The target is TsaE, a bacterial protein involved in making the tRNA modification threonylcarbamoyladenosine. The site lies mostly on loops and helices and mixes acidic, polar and hydrophobic side chains.

Target sequence: MKKELRLQEIQKIQLNLQKPCLVFLYGDLGAGKTTLSQSIINNQLSGKVSVTSPTYVYYNRYEDIYHFDLYRIRDYDEFVSIGGEEILDNNDGIILIEWPELLEKYYTPDIKIILSKTQDNLKREIEIESIIPQNHCFG

Starting binder, a 113-residue nanobody: DVQLVESGGGLVQPGGSLRLSCAASESFSYFRQMAWYRQGPGEQRELVAVIYRDDSTVYADSVKGRFTISRDNAKNMVYLLMSNLRPEDTAVYYCNRRNRNPWGQGTQVTVSS

Predicted starting complex, target first:
């Protein structure tokens, strides 16, 4: 799926994620990755939690959802040292990874999301790719 | 790194059965979940079946009722019993502990008359 959206419309995107799900979010600084991640978390949890950026703490947890930002992680060994490998290998919920490039050698995501800036500063292009199509039933 | 070796594929007629095996270099009981995937010619790799640590299972709709995932922790094996095979089940089949690289070489299943 490929779409052009206004920044405020990113907050309204609804994704039908089937658990467990690993999501890689790509895009440059200011492309809207954190806004989209917050929207996904809020939708999954019906707005029950205050969602904050994990850039300086590497990840936050909201029930069975993990939200990583790997911008400041240098390499895979550092990802392991913060407990990231254990979290990903034991995922029974949703894991959202901003700046996932260092993980590409080690993990295949279920979904890739690519956010790009456009000529209009108020708009973004979003591309959502299902890499491993899933048809999970919960229950 | 955990190494996974798939086996048991082959040529089978429509309606036939095969059992695929997945051997791991480390115990499966250590991991919460294992899965089978498949990739047909020119297709994306798709999830076929998952077995969780508590032995609950999930199947793709296209194989539900025909395929059974199971494991034997004593032998460090995961299996996929495929029954009533159809030409559209033709693919390379892979096992994996969900989302983890590297993937094995897979085992080819070909369903043709």
């Amino acid at each position: 799926m490929k779409k052009e959206l206004r920044l405020q419309e990113i907050q309204k995107i609804q994704l039908n994620l089937q658990k467990p799900c690993l999501v890689f979010l790509y895009g440059d600084l200011g492309a809207g990755k954190t806004t989209l991640s917050q929207s996904i978390i809020n939708n999954q949890l019906s707005g029950k939690v205050s969602v904050t950026s994990p850039t300086y703490v590497y990840y936050n947890r909201y029930e069975d959802i993990y939200h990583f930002d790997l911008y400041r992680i240098r390499d895979y060994d550092e990802f392991v040292s913060i407990g990231g490998e254990e979290i990903l290998d034991n995922n029974d919920g949703i894991i959202l990874i901003e700046w996932p490039e260092l993980l590409e050698k080690y993990y295949t995501p279920d979904i890739k999301i690519i956010l790009s800036k456009t000529q209009d500063n108020l708009k973004r292009e979003i591309e959502i790719e299902s890499i491993i199509p899933q048809n999970h039933c919960f229950g | 790194d955990v190494q996974l070796v798939e086996s048991g594929g082959g040529l089978v007629q429509p309606g036939g059965s095969l059992r695929l095996s997945c051997a791991a270099s480390e115990s499966f009981s250590y991991f919460r979940q294992m899965a089978w995937y498949r990739q047909g010619p020119g297709e994306q790799r798709e999830l076929v079946a998952v077995i969780y640590r508590d032995d609950s299972t999930v199947y793709a709709d296209s194989v539900k009722g025909r395929f059974t995932i199971s494991r034997d922790n004593a032998k460090n094996m995961v299996y996929l019993l495929m029954s009533n095979l159809r030409p559209e089940d033709t693919a390379v089949y892979y096992c994996n502990r969900r989302n983890r690289n590297p993937w094995g070489q897979g085992t080819q299943v070909t369903v043709s008359s």

Every structure and binding outcome here is a computational prediction, with no experimental measurement behind it. Numbering runs sequentially along each chain and follows no antibody scheme. All substitutions are in the binder, made on the best design so far, called the reference.

## Variant 1

Changing valine 50 to alanine and arginine 98 to lysine gives poorer predicted binding. In the reference, Val50 has no steady target contact, while Arg98 in CDR3 forms a salt bridge with target Asp110, lies against target Pro20 and hydrogen-bonds to its backbone. The variant cannot be placed reliably, so what lysine retains is unknown.

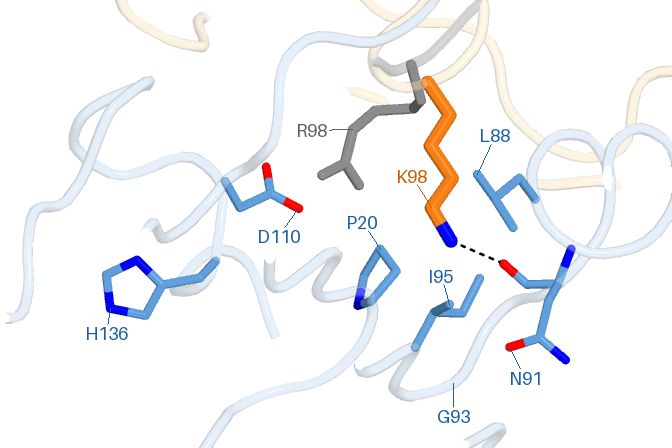
Arginine 98 to lysine near target Pro20 and Asp110, with the old side chain gray, the new one orange and target residues blue. Only one of the repeated predictions is pictured each time, with dashes for its possible hydrogen bonds; the discussion ignores those that don't recur across predictions.

## Variant 2

With valine 50 to phenylalanine and tyrosine 52 to tryptophan, the modelled interaction weakens. Of these CDR2 residues, only Tyr52 reaches the target in the reference, grazing its Pro20. Larger rings may crowd this edge, but no dependable model confirms that.

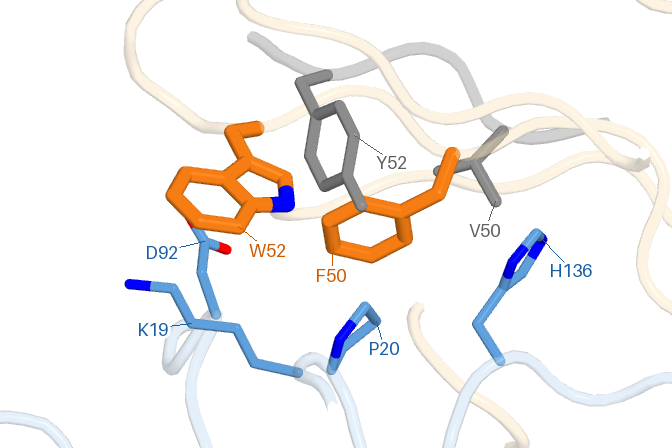
Tyrosine 52 to tryptophan and valine 50 to phenylalanine, near target Pro20 and Asp92.

## Variant 3

The variant with valine 50 to isoleucine, tyrosine 52 to leucine, asparagine 99 to serine and arginine 100 to leucine is modelled as a far weaker binder. The reference's Asn99 hydrogen-bonds to target Asp110 and the Thr108 backbone, and its Arg100 forms salt bridges with target Glu85 and Asp89. Leucine cannot pair with those acids, a plausible cost, though the new pose is uncertain and no substitution is isolated.

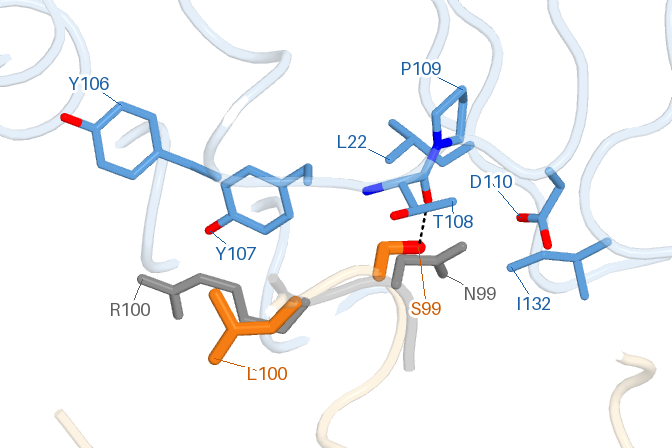
Asparagine 99 to serine and arginine 100 to leucine, near target Tyr107, Thr108 and Asp110.

## Variant 4

What valine 58 to threonine, arginine 98 to leucine, asparagine 99 to glycine and arginine 100 to histidine do to predicted binding is reduce it sharply. Val58 has no steady contact to lose, but CDR3 gives up the side chains that meet target Asp110, Glu85 and Asp89. Poorer charge matching may explain why no convincing complex emerges.

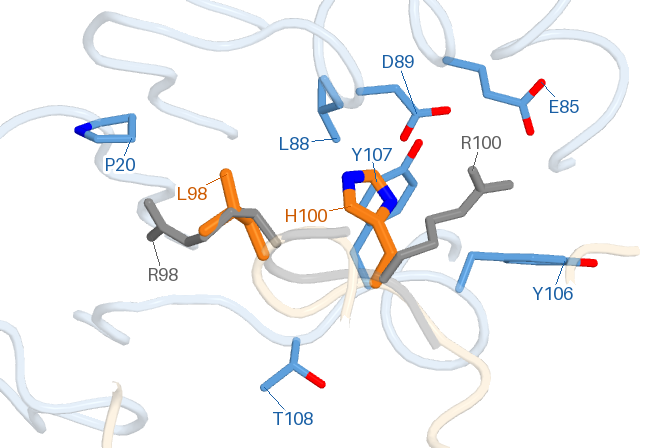
Arginine 100 to histidine and arginine 98 to leucine, laid onto the reference pose near target Pro20, Glu85 and Asp89.

## Variant 5

The variant with glutamine 33 to histidine and tyrosine 59 to asparagine is expected to bind about as strongly as the reference. In CDR1, Gln33 hydrogen-bonds to the backbone of target Asn91, whereas His33 rests against target Pro20 and bonds to Asp92, apparently an even trade. Binder position 59 has no steady contact either way. Neither substitution is kept.

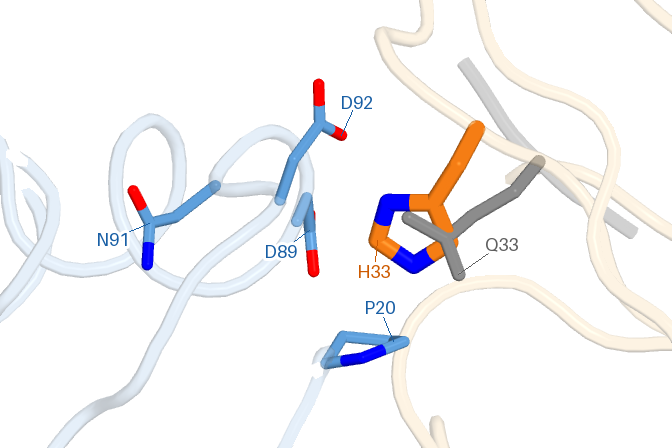
Glutamine 33 to histidine, near target Pro20, Asn91 and Asp92.

## Variant 6

Judged against the reference, tyrosine 59 to phenylalanine, arginine 98 to leucine, asparagine 99 to serine and asparagine 101 to phenylalanine confer diminished predicted binding. The reference's Asn101 hydrogen-bonds to target Thr108 and to the target backbone from Glu104 to Tyr107. A phenyl ring cannot replace the amide's bonds, although the accompanying substitutions and an unresolved pose leave the cause open.

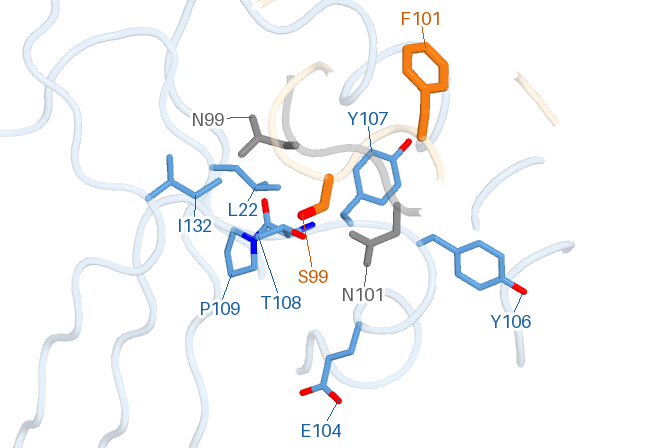
Asparagine 99 to serine and asparagine 101 to phenylalanine, laid onto the reference pose near target Tyr106 and Thr108.

## Variant 7

Modelling glutamine 33 to arginine with arginine 98 to phenylalanine suggests better binding. Arg33 keeps the bond to the target's Asn91 backbone and adds a salt bridge with its Asp92. Phe98 gives up the bridge to target Asp110 but sits against target Pro20 and Phe138, and binder Leu47 now meets Phe138 too. The new charge pair, the hydrophobic packing or both may be responsible. This variant becomes the reference.

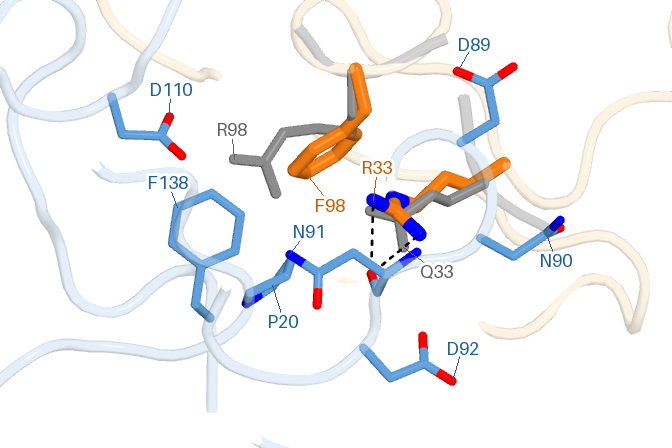
Glutamine 33 to arginine and arginine 98 to phenylalanine, near target Pro20, Asp92 and Phe138.

## Variant 8

With phenylalanine 28 to isoleucine, arginine 32 to asparagine, arginine 33 to glutamine and phenylalanine 98 to tyrosine, the computed interaction is greatly weakened. Both arginines pair with target Asp92 in the reference, while Phe28 lacks steady contact. Removing both charges, or adding a hydroxyl near target Pro20 and Phe138, could be costly, but the variant's placement is too uncertain to tell.

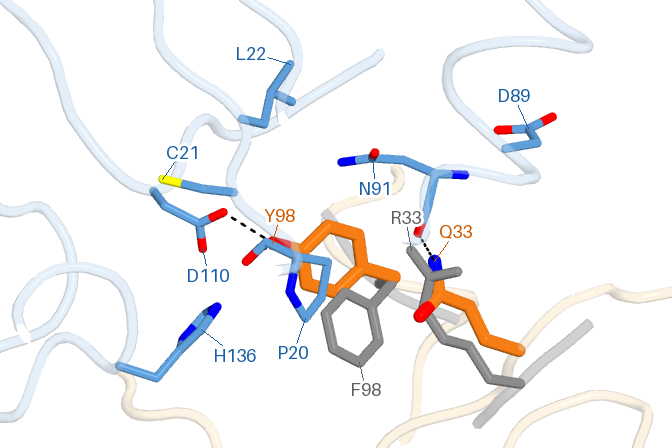
Phenylalanine 98 to tyrosine and arginine 33 to glutamine, near target Pro20, Asn91 and Asp110.

## Variant 9

The variant with arginine 32 to asparagine, arginine 33 to lysine, aspartate 55 to glycine and valine 58 to asparagine is, as modelled, seemingly no different as a binder. The salt bridges to target Asp92 disappear, but Asn32 hydrogen-bonds to that acid, perhaps compensating, and Lys33 still reaches the target's Asn91 backbone. Binder position 58 shifts from target Cys137 to Phe138, while position 55 stays unengaged. The reference stands.

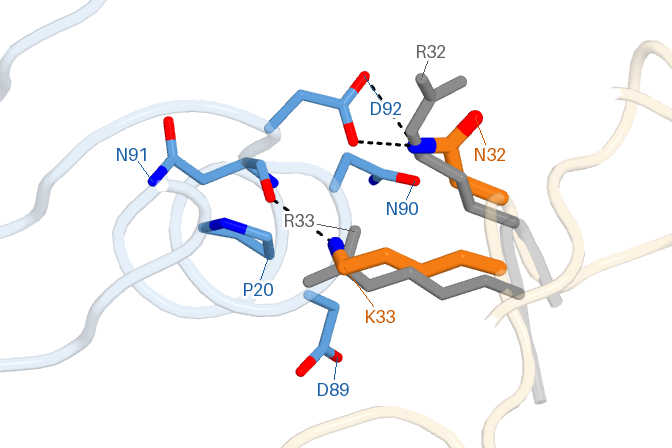
Arginine 33 to lysine and arginine 32 to asparagine, near target Asn90, Asn91 and Asp92.

## Variant 10

The predicted effect of arginine 32 to asparagine, valine 58 to threonine, phenylalanine 98 to tryptophan and arginine 100 to asparagine is a large drop in binding. Short, neutral Asn100 cannot reproduce the salt bridges to target Glu85 and Asp89, and Trp98 may be too bulky beside target Pro20. Both are inferences, since no trustworthy pose results.

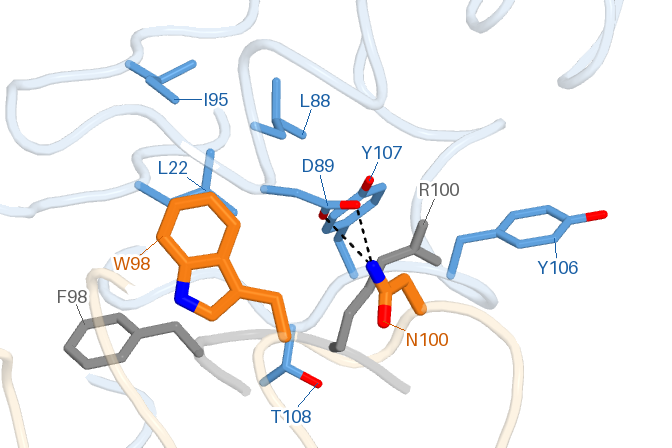
Arginine 100 to asparagine and phenylalanine 98 to tryptophan, near target Leu22, Asp89 and Tyr107.

## Variant 11

The variant with phenylalanine 28 to isoleucine and methionine 34 to leucine is expected to bind more strongly. Neither CDR1 position steadily touches the target before or after, so contacts do not explain the gain. Both substitutions are carried into the new reference.

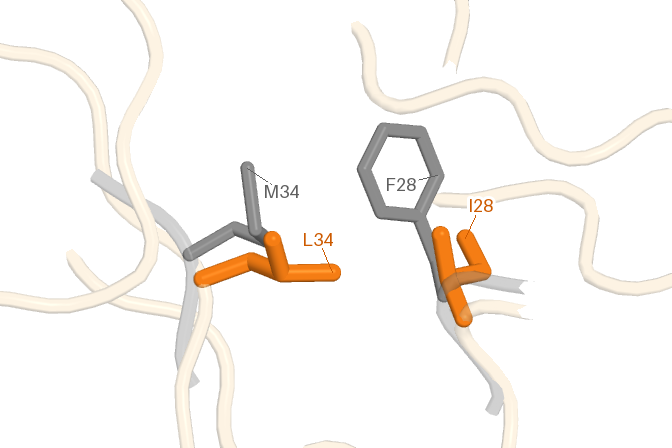
Phenylalanine 28 to isoleucine and methionine 34 to leucine, with no target residue close enough to draw.

## Variant 12

Against the reference, tyrosine 59 to asparagine and arginine 100 to leucine confer greatly diminished predicted binding. Tyr59 only brushes target Phe138, whereas Arg100 bridges target Glu85 and Asp89 and hydrogen-bonds to target Tyr76 and Tyr107. Losing arginine seems the likelier cause, though the new complex cannot be modelled with confidence.

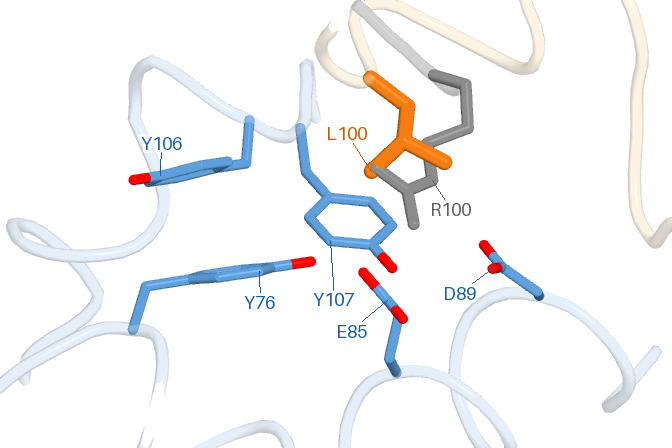
Arginine 100 to leucine, near target Tyr76, Glu85, Asp89 and Tyr107.

## Variant 13

Modelling tyrosine 30 to glycine, arginine 32 to asparagine, arginine 53 to serine and valine 58 to asparagine suggests better binding. Asn32 stays against target Asn90 without the salt bridge to Asp92. Ser53 loses a faint touch on target Asn90, Asn58 loses the packing against target Phe138, and position 30 remains unengaged.

The gains appear elsewhere. Binder Arg33 adds hydrogen bonding to the target's Leu88 backbone and packing against its Asn90, and binder Tyr52 bonds to target Asp92, although binder Asn99 leaves target Leu22. The substitutions may together let their neighbours settle more closely. This variant becomes the reference.

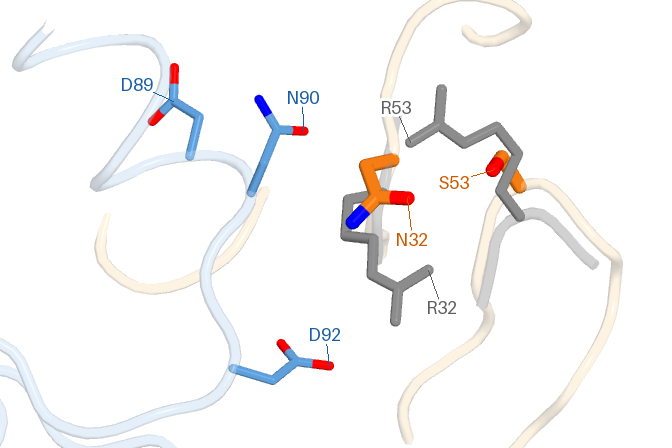
Arginine 32 to asparagine and arginine 53 to serine, near target Asp89, Asn90 and Asp92.

## Variant 14

With tyrosine 52 to asparagine and arginine 100 to glutamate, the predicted interaction is much weaker. Glutamate puts a negative charge where arginine pairs with target Glu85 and Asp89, and Asn52 may be too short to reach target Asp92 as tyrosine does. Repulsion is plausible, but there is no reliable pose to inspect.

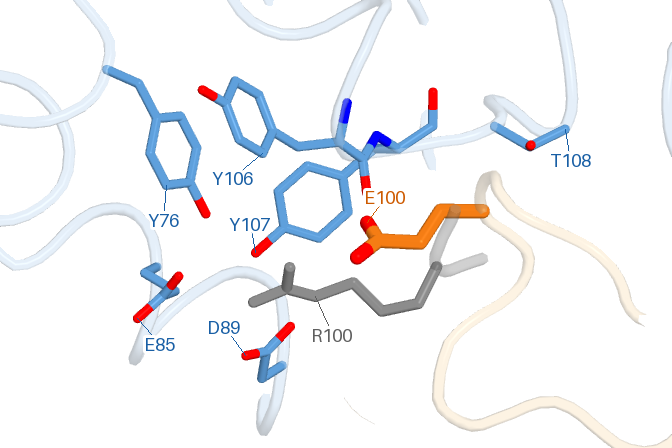
Arginine 100 to glutamate, laid onto the reference pose near target Glu85 and Asp89.

## Variant 15

The variant with arginine 33 to phenylalanine and tyrosine 52 to valine is modelled as a far weaker binder. Phe33 lies against target Asn90, Asn91 and Asp92 but lacks arginine's salt bridge and bonds to the backbone. Val52 loses the hydrogen bond to target Asp92. Packing apparently cannot replace this polar network, even with a new bond from binder Glu46 to target Asn135.

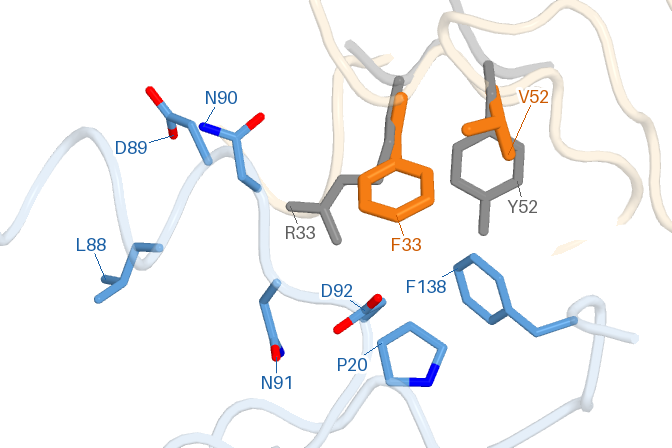
Arginine 33 to phenylalanine and tyrosine 52 to valine, near target Asn90, Asn91 and Asp92.

## Variant 16

What arginine 33 to leucine and asparagine 101 to isoleucine do to computed binding is reduce it greatly. Leu33 merely grazes target Pro20 and Asn91, and binder Tyr52 loses its bond to target Asp92. Ile101 keeps its packing and the main-chain bond to target Tyr106, but loses hydrogen bonds to target Glu104, Tyr107 and Thr108. Polar losses at either position could account for the drop.

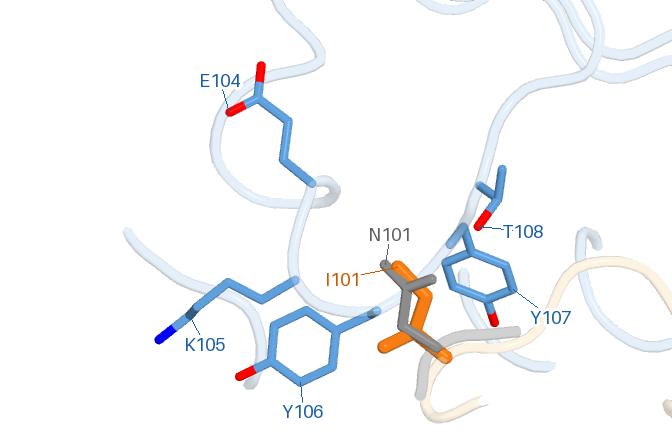
Asparagine 101 to isoleucine, beside target residues Glu104 through Thr108.

## The final design

Variant 13 is the best overall and is predicted to bind far better than the starting design. It combines the substitutions of variants 7, 11 and 13.

Final sequence: DVQLVESGGGLVQPGGSLRLSCAASESISGFNRLAWYRQGPGEQRELVAVIYSDDSTNYADSVKGRFTISRDNAKNMVYLLMSNLRPEDTAVYYCNRFNRNPWGQGTQVTVSS

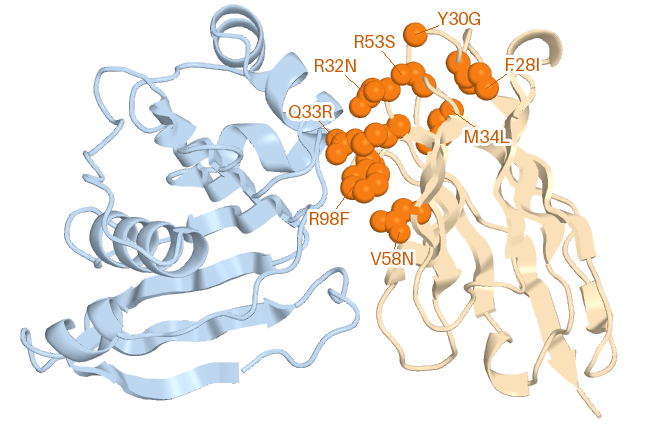
The whole final complex, with the target pale blue, the binder pale orange and side chains that differ from the start as orange spheres.

## What the target wants

In CDR3, the predictions favor arginine at 100, facing target Glu85 and Asp89. On either side they favor small amides: Asn99 for target Thr108 and Asp110, and Asn101 for the target stretch from Glu104 to Thr108. Phenylalanine at 98 suits target Pro20.

Against the target's Leu88 to Asp92 segment, they favor hydrogen-bond donors, with arginine at binder position 33 and tyrosine at 52, while position 32 can be neutral. The binder's framework residues Tyr37, Gln44, Glu46 and Trp103 complete the interface but remain unvaried.

The predictions argue against replacing Arg100, since every variant that does so fares far worse, and against hydrophobic side chains at 33 or 101. Tyrosine and tryptophan at 98 also appear only in much poorer variants. Because substitutions always come in groups, each of these preferences is an inference.